A proline stands in a surface loop of the target, a response regulatory domain-containing protein from Burkholderiaceae. To one side of it lies a hydrophobic patch lined by helices, and nearby loops carry a phenylalanine and several aspartates. The binder is a helical miniprotein of 87 residues.

Target sequence: MCNARFVSIVEDDEALRLAMDTLVRSFGRQTLLFASAEEFLTSGLIVESACVLCDVMLDGISGIAMHEKMLELGYRTPVLFLTSFPTRDQTVRAMTNGALAVLSKPVDADTIAHWLGIMLDSPRQRPSTGEAPSFPND

Starting binder: GKRRAERLLAEALAAKPGSLPAAAMAFFLKQMLSYAKWRYPDSPEKQDRFLELVLEKAEQEDGPELFINEREPYQRITREAVREVDQ

Predicted starting complex, target first:
Amino acid sequence: MCNARFVSIVEDDEALRLAMDTLVRSFGRQTLLFASAEEFLTSGLIVESACVLCDVMLDGISGIAMHEKMLELGYRTPVLFLTSFPTRDQTVRAMTNGALAVLSKPVDADTIAHWLGIMLDSPRQRPSTGEAPSFPND
Amino acid sequence: GKRRAERLLAEALAAKPGSLPAAAMAFFLKQMLSYAKWRYPDSPEKQDRFLELVLEKAEQEDGPELFINEREPYQRITREAVREVDQ
């Protein structure tokens, strides 16, 4: 485990979290699983996350608030949101904060694979030494 | 119905690790179970009808391959099932 190469999944529903885990692993990616935003934020594993798949509607801190906390802490890890109940305000906040997308459930497996490719299979000329994706201030 | 969807979900989650068709099936089923509860929170009968319709439509379209290779099949199946339940 040399670099941030895990897909971190933040989902409070255990069955969905396991289904997402199984799906992402079937694409050949490694995963870390979190039942809450608080668990993720206090894990010490944010730095290990190459990207985050996150439900907007979580028990406790919302996924959007979690992402805002990540930004405050200086992490610019790509975040893809899933939600059953997209509102205009939540979508605007998420996208303004730099989330990759806010996808309405149900989300197709091919769509997840597509976005994972975008987040993890960087453009060919992107340097691997911690420049653009880690520091949105740039 | 709901019972059949839950059984199929359990089977898909118990399937061989790394099986993309089983993984896609589990992802589909769990999302449909959650959607049914959200859409029809006070009507177990409508939840059952919705889930029966989505399973039926998925089976008619070669289920496992549908979950892997098509864009927007989940959204299409969901919309069609909702229309039929809401009639």
């Amino acid at each position: 485990m040399c670099n941030a190469r895990f897909v971190s999944i933040v989902e409070d529903d255990e069955a969905l979290r396991l289904a997402m885990d199984t799906l992402v692993r079937s694409f050949g990616r490694q995963t870390l699983l979190f039942a809450s935003a608080e668990e993720f934020l206090t894990s010490g594993l944010i730095v290990e996350s190459a990207c985050v798949l996150c439900d907007v509607m979580l028990d406790g801190i919302s996924g959007i608030a979690m992402h805002e906390k990540m930004l405050e802490l200086g992490y610019r890890t790509p975040v893809l949101f899933l939600t059953s109940f997209p509102t205009r305000d939540q979508t605007v906040r998420a996208m303004t904060n730099g989330a990759l997308a806010v996808l309405s459930k149900p989300v197709d497996a091919d769509t997840i694979a597509h976005w994972l490719g975008i987040m993890l299979d960087s453009p060919r000329q992107r340097p691997s030494t911690g420049e653009a994706p880690s520091f949105p201030n740039d | 119905g709901k019972r059949r969807a839950e059984r199929l979900l359990a089977e898909a989650l118990a399937a061989k690790p790394g099986s993309l068709p089983a993984a896609a099936m589990a992802f589909f089923l769990k999302q449909m179970l959650s959607y049914a509860k959200w859409r029809y929170p006070d009507s177990p009968e409508k939840q059952d009808r919705f889930l029966e319709l989505v399973l039926e439509k998925a089976e008619q379209e070669d289920g496992p391959e549908l979950f892997i290779n098509e864009r927007e099949p989940y959204q299409r199946i969901t919309r069609e099932a909702v229309r039929e339940v809401d009639q």

At the start, the binder lays helix 2 across this site. Its Phe27 rests on the hydrophobic patch, its Gln31 and Met32 meet the proline, target Pro106, and its Trp38 reaches target Phe85. All structures and outcomes here are computed from a structural model, plausible but untested by experiment. Every substitution is in the binder, and each mutant is built on and compared with the running best, initially the starting design.

The mutant Phe27Ile/Arg71Trp is predicted to bind worse. Binder Phe27 contacts target Leu16, Met20, Leu23, Val107, Ala109 and Ile112, while Arg71, in helix 5, only grazes target Asp110. The mutant has no reliable placement on the target. Isoleucine may fill the patch less well than a ring, but the effects of the two substitutions cannot be separated.

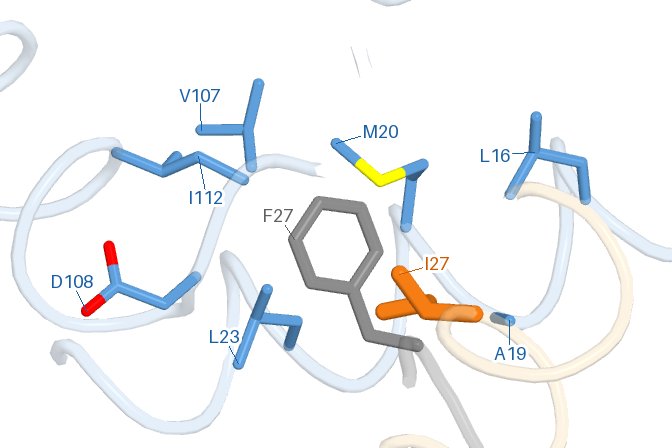
Phe27Ile, with the old side chain in gray, the new one in orange and target residues, including Leu16, Met20 and Leu23, in blue. Each close-up shows one of several predicted models, with close polar atoms joined by dashes; only those that persist from model to model count as bonds in the text.

With Phe27Leu alone, the modelled interaction gets weaker, and no dependable bound arrangement emerges. Leucine is hydrophobic too, which suggests that the patch between target Leu16 and Ile112 needs the size and flat shape of phenylalanine as well as its nonpolar character.

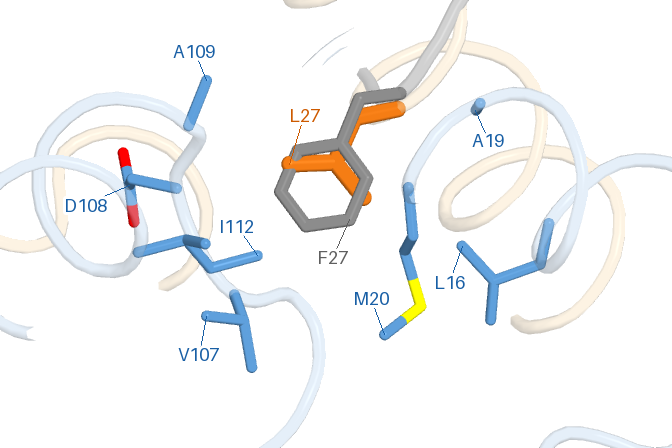
Phe27Leu among target Leu16, Met20, Val107 and Ile112.

Leu13Val, in helix 1, leaves predicted binding about the same. Leucine touches target Leu18 and Ala19, whereas the shorter valine makes no lasting contact. Among other shifts, binder Lys30 loses its salt bridge to target Asp13, and binder Ile68 gains a backbone hydrogen bond to target Asp110. Gains and losses may cancel, and the substitution is not kept.

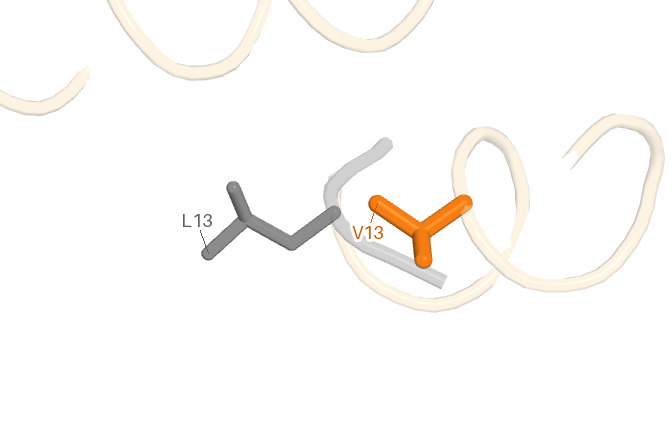
Leu13Val, with the old binder laid onto the new pose and no target residue near enough to draw.

Leu20Ile/Gln31Ile is less likely to bind, by the model. Binder Leu20 lies against target Ser26, and Gln31 contacts target Pro106 and Val107 while hydrogen bonding to the latter's backbone. The mutant's position is uncertain, but an isoleucine side chain cannot make that bond. Either β-branched residue could also sit poorly in helix 2.

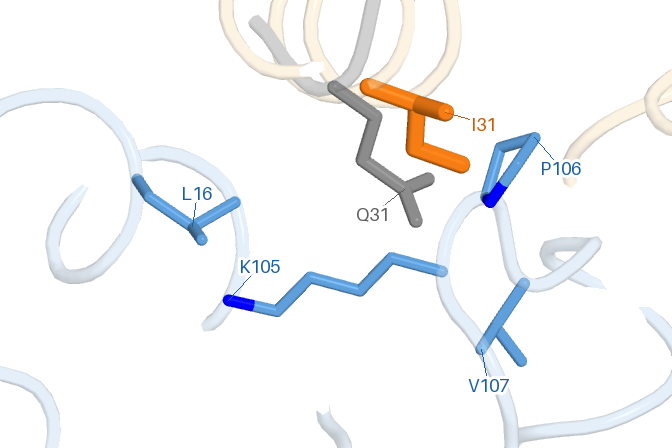
Gln31Ile, laid onto the earlier pose, near target Lys105, Pro106 and Val107.

The pair Leu20Met/Phe27Tyr is computed to be unfavorable, and the model cannot place it with confidence. Methionine brings a more flexible chain to the position facing target Ser26. Tyrosine keeps the ring but adds a hydroxyl, which would be costly to bury among target Leu16, Met20 and Leu23. Either change could be responsible.

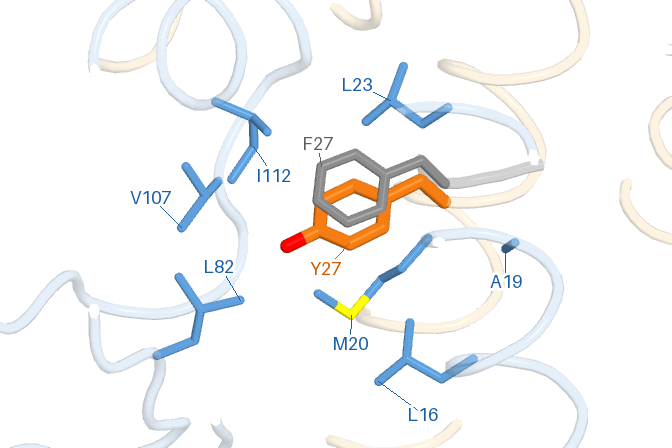
Phe27Tyr with target Leu16, Met20, Leu23 and Leu82.

Phe27Tyr/Phe67Trp is predicted to bind worse. Binder Phe67, in helix 4, makes only glancing contact with target Ala109, and the mutant's contacts cannot be read reliably. Tyrosine has now fared poorly with two different partners, which casts suspicion on its hydroxyl without isolating it.

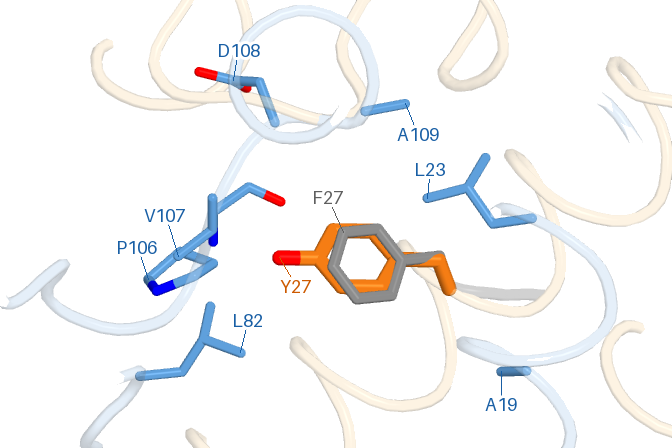
Phe27Tyr, superimposed on the earlier pose, near target Leu23, Leu82 and Val107.

With Lys30Ala, the modelled interaction gets much stronger, and this mutant becomes the running best. The lysine, in helix 2, forms a salt bridge with target Asp13 and lies against target Ala15 and Leu16. Alanine touches only Leu16. Binder Lys37 takes over the salt bridge, Trp38 reaches target Ser84, and Ile68 bonds backbone to backbone with target Asp110, although some contacts with target Ser26, Asp108 and Ala109 lapse. A small, helix-favoring residue probably lets helix 2 seat more comfortably, so even a salt-bridging side chain can be worth removing.

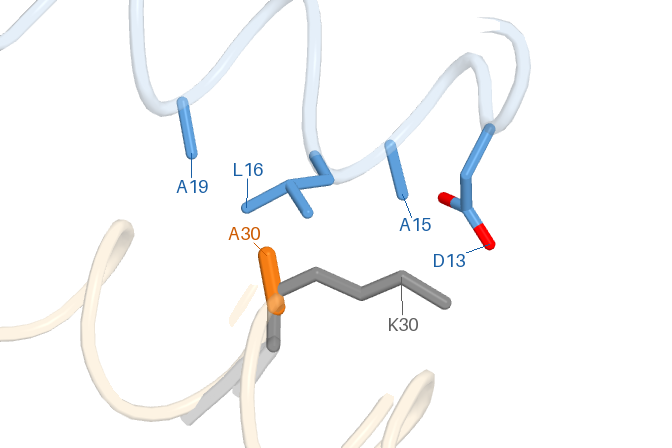
Lys30Ala opposite target Asp13, Ala15, Leu16 and Ala19.

One turn earlier in the helix, Ala26Val makes the design less likely to bind, by the model. Alanine scarcely reaches target Ala19, whereas valine presses against it. Binder Pro17 also gains contact with target Thr22, but binder Phe27 loses target Val107. The added bulk may shift the helix and disturb a more valuable contact.

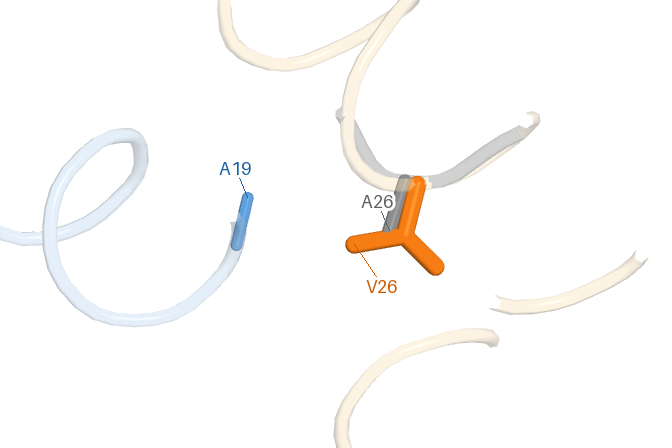
Ala26Val facing target Ala19.

Phe27Asp/Ala30Glu is predicted to bind far worse, with no trustworthy placement. Both original residues contact target Leu16, and both replacements are acidic. The likely cost is that of stripping water from carboxylates against a nonpolar surface, added to the loss of the ring, though each substitution's share is unknown.

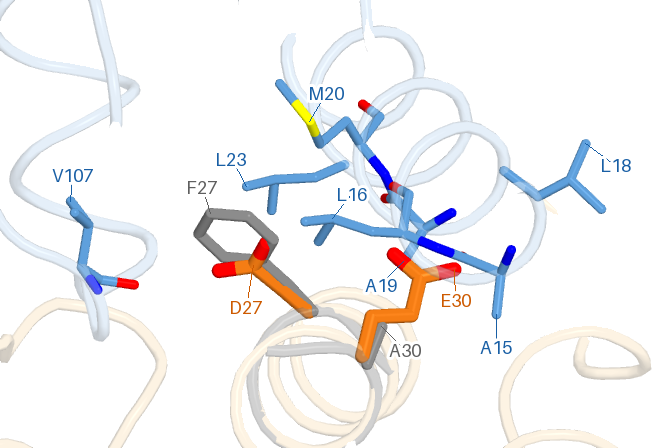
Phe27Asp/Ala30Glu, laid onto the earlier pose, with target Ala15, Leu16, Met20 and Leu23.

Phe27Asn is computed to be unfavorable. Asparagine retains contact with target Leu23 and adds a hydrogen bond to the backbone of target Val107, but it no longer touches target Leu16, Met20 or Ile112. The polar bond apparently cannot repay the lost hydrophobic packing.

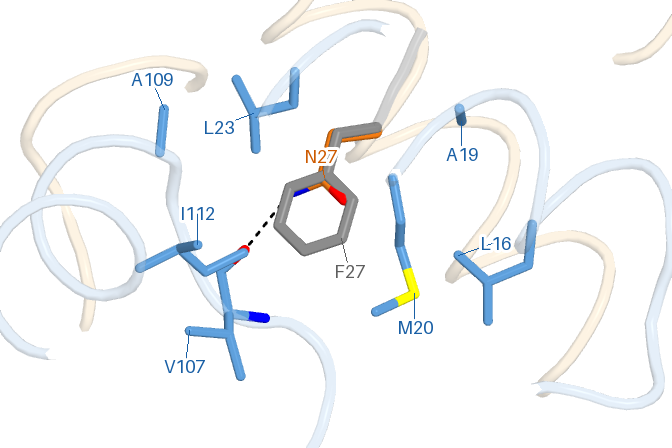
Phe27Asn amid target Leu16, Leu23, Val107 and Ile112.

Trp38Lys/Leu53Arg is about as likely to bind as the running best, by the model, and is not carried forward. Tryptophan rests on target Ser84 and Phe85. Lysine keeps the Phe85 contact, forms a salt bridge with target Asp55 and hydrogen bonds to the backbone of target Met57, but it also approaches the like charge of target Lys105. Binder position 53, in helix 3, has no stable target contact with either residue. The new bonds may be offset by repulsion, or by an effect of arginine on the binder's own fold.

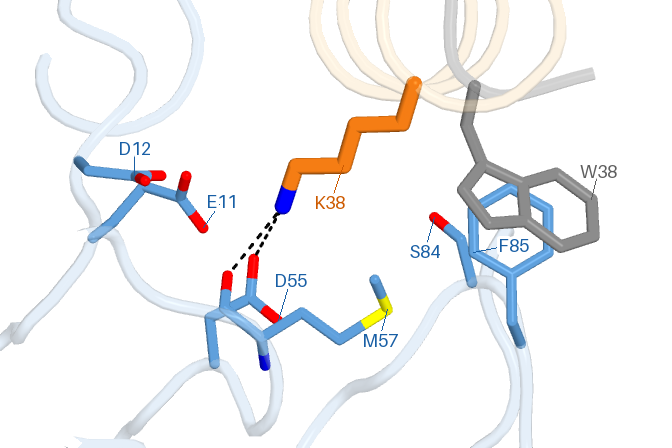
Trp38Lys near target Asp55, Met57, Ser84 and Phe85.

The modelled interaction gets much weaker with Phe27Glu, and the binder no longer settles in a clear position. This substitution isolates an acid at the site of the ring. Target Leu16, Leu23 and Ile112 offer no countercharge, which probably makes the carboxylate expensive to bury.

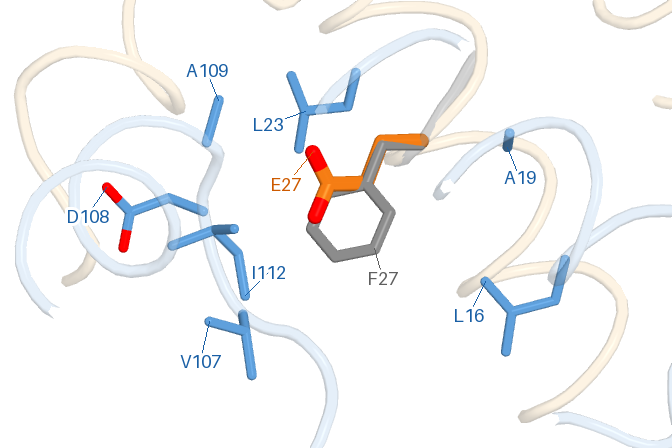
Phe27Glu, overlaid on the earlier pose, with target Leu16, Leu23, Val107 and Ile112.

Ala30Val is predicted to bind far worse. Valine extends alanine's contact with target Leu16 to Ala15 and Ala19, yet binder Lys37 loses its salt bridge to target Asp13 and binder Trp38 leaves target Ser84. As at position 26, a branched side chain seems to act as a wedge, gaining local contact at the expense of the rest of the helix.

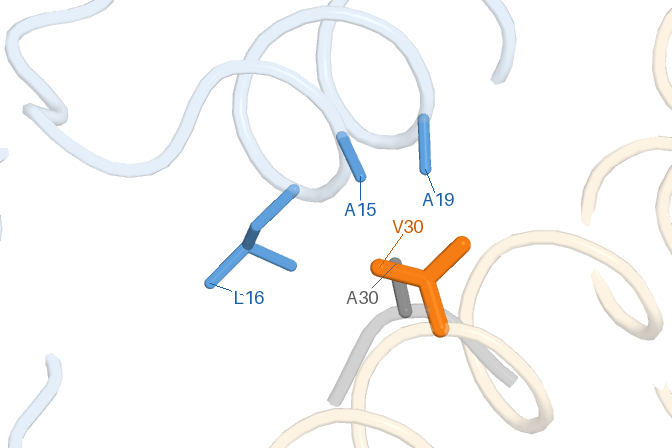
Ala30Val against target Ala15, Leu16 and Ala19.

In helix 5, Gln75Val is computed to be roughly neutral, so glutamine stays. Its hydrogen bond to the backbone of target Pro106 disappears, and valine finds no consistent partner. Binder Arg71 bonds to that backbone instead, which may compensate.

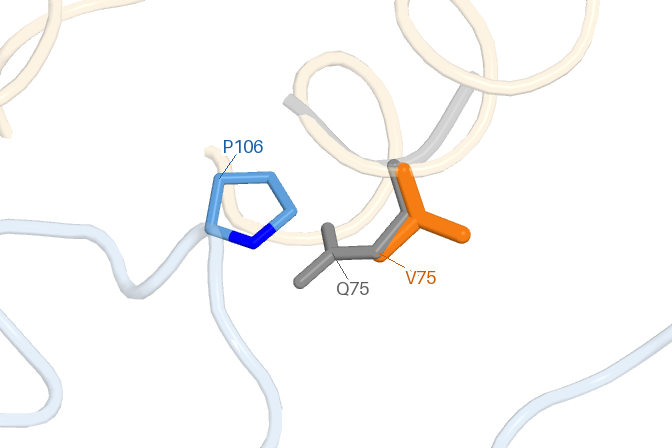
Gln75Val beside target Pro106.

Phe27Arg/Asn69Leu is far less likely to bind, by the model, which yields no convincing complex. Binder Asn69, in helix 4, only brushes target Asp108 and Asp110, whereas arginine brings a charge to the position that fills the hydrophobic patch. Arginine is the likelier cause, although this pair does not establish it.

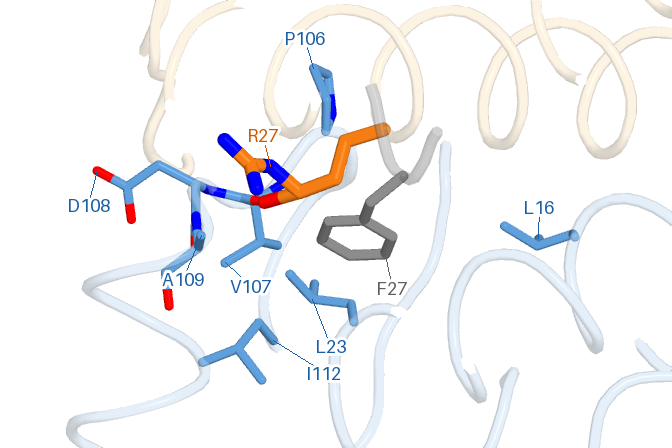
Phe27Arg with target Leu16, Leu23, Val107 and Ile112.

Ile68Lys, also in helix 4, leaves the modelled interaction essentially unchanged and is set aside. The backbone hydrogen bond to target Asp110 is lost, as are some binder contacts with target Pro106 and Val107, and lysine makes no regular contact of its own. The contacts do not explain why this costs so little.

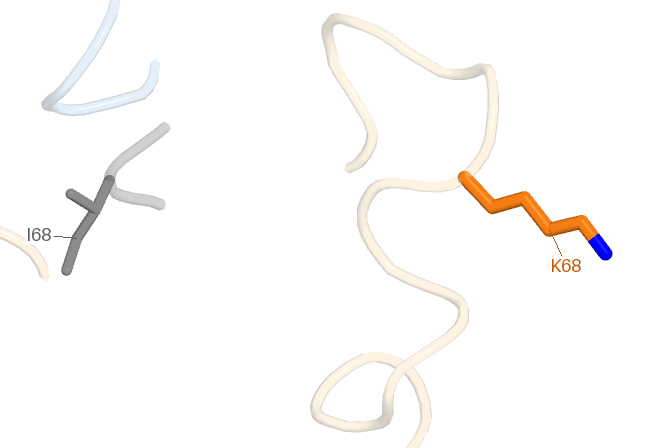
Ile68Lys, with the old binder superimposed on the new pose and no target residue within drawing range.

Asn69Gly is predicted to bind about as well as the running best, which stands. Asparagine and glycine alike only skim target Asp108 and Asp110, so this side chain appears to contribute little.

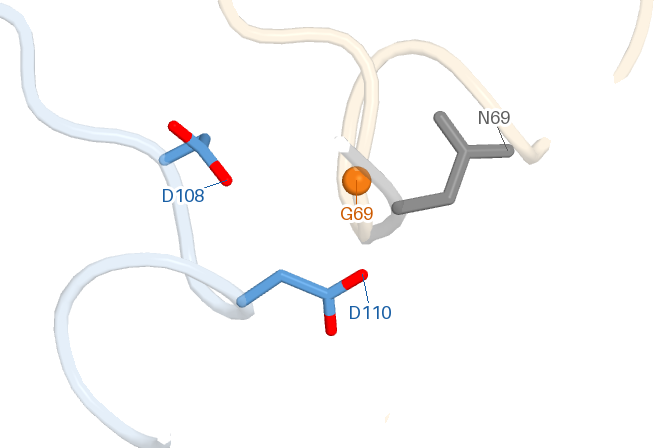
Asn69Gly near target Asp108 and Asp110.

Trp38Lys/Glu70Gly is computed to be favorable and becomes the running best. Lysine again gives up tryptophan's contact with target Ser84, keeps Phe85, and bonds to target Asp55 and the Met57 backbone despite nearby Lys105. Binder Tyr35 and Arg39 also close against target Phe85, while Gln31 loses its packing against target Val107. In the loop before helix 5, Glu70 hardly meets target Asp108, but glycine hydrogen bonds to it through the backbone. Removing an acid beside an aspartate may relieve repulsion, and glycine may let the loop bend closer. Neither substitution is tested alone, so the credit belongs to the pair.

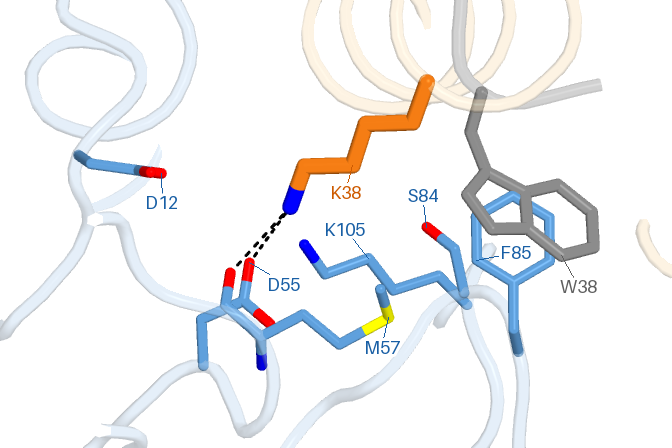
Trp38Lys with target Asp55, Met57, Phe85 and Lys105.

Tyr74Gln is predicted to bind far better and is carried forward. Tyrosine, in helix 5, contacts target Pro106, Val107 and Asp108, and glutamine retains Pro106 and Asp108. Binder Arg71 now forms a salt bridge with target Glu131, and binder Gln75 settles against target Pro106. The slimmer side chain plausibly allows helix 5 to fit the target loop more closely.

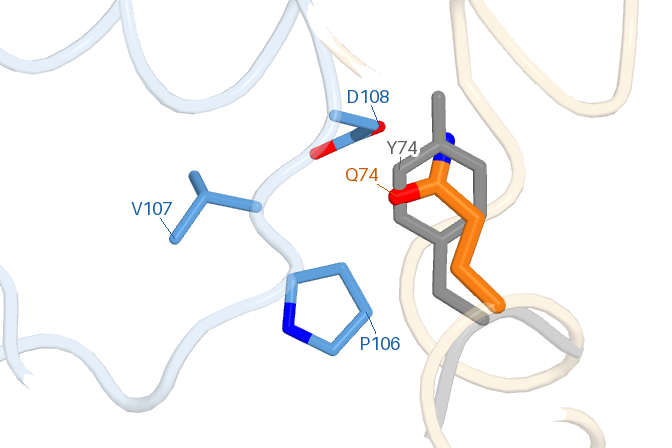
Tyr74Gln alongside target Pro106, Val107 and Asp108.

The best design overall is Lys30Ala/Trp38Lys/Glu70Gly/Tyr74Gln. It is predicted to bind far better than the start, and its interface is modelled with confidence.

Final binder: GKRRAERLLAEALAAKPGSLPAAAMAFFLAQMLSYAKKRYPDSPEKQDRFLELVLEKAEQEDGPELFINGREPQQRITREAVREVDQ

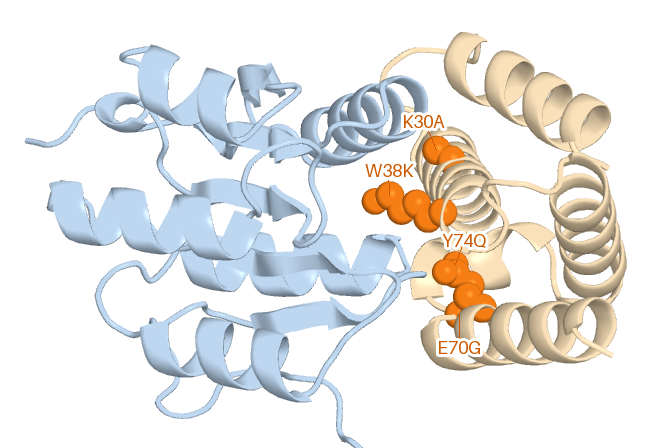
The final complex, with the target in pale blue, the binder in pale orange and the side chains that differ from the start as orange spheres.

The predictions favor a binder anchored by phenylalanine at position 27, set among target Leu16, Met20, Leu23, Val107 and Ile112. Every mutant that replaces it fares worse, whether the newcomer is aliphatic, polar or charged. Next to this anchor, alanine is preferred at binder positions 26 and 30, where helix 2 passes close to the target helix. Farther along, the favored chemistry turns basic, with binder Lys37 and Lys38 pairing with target Asp13 and Asp55 while Tyr35 and Arg39 lie against target Phe85.

Around target Pro106, the best-scoring design uses glutamines at binder positions 31, 74 and 75. All lie against the proline, and Gln31 and Gln75 also hydrogen bond to the target backbone, although Gln75 is replaceable. The backbone of binder residues 67, 68 and 70 engages target Asp108 to Asp110, binder Arg71 pairs with target Glu131, and positions 13, 68 and 69 tolerate the substitutions tried. What the predictions disfavor is charge in the hydrophobic patch, valine at binder position 26 or 30, lysine at 30 and a bulky tyrosine at 74.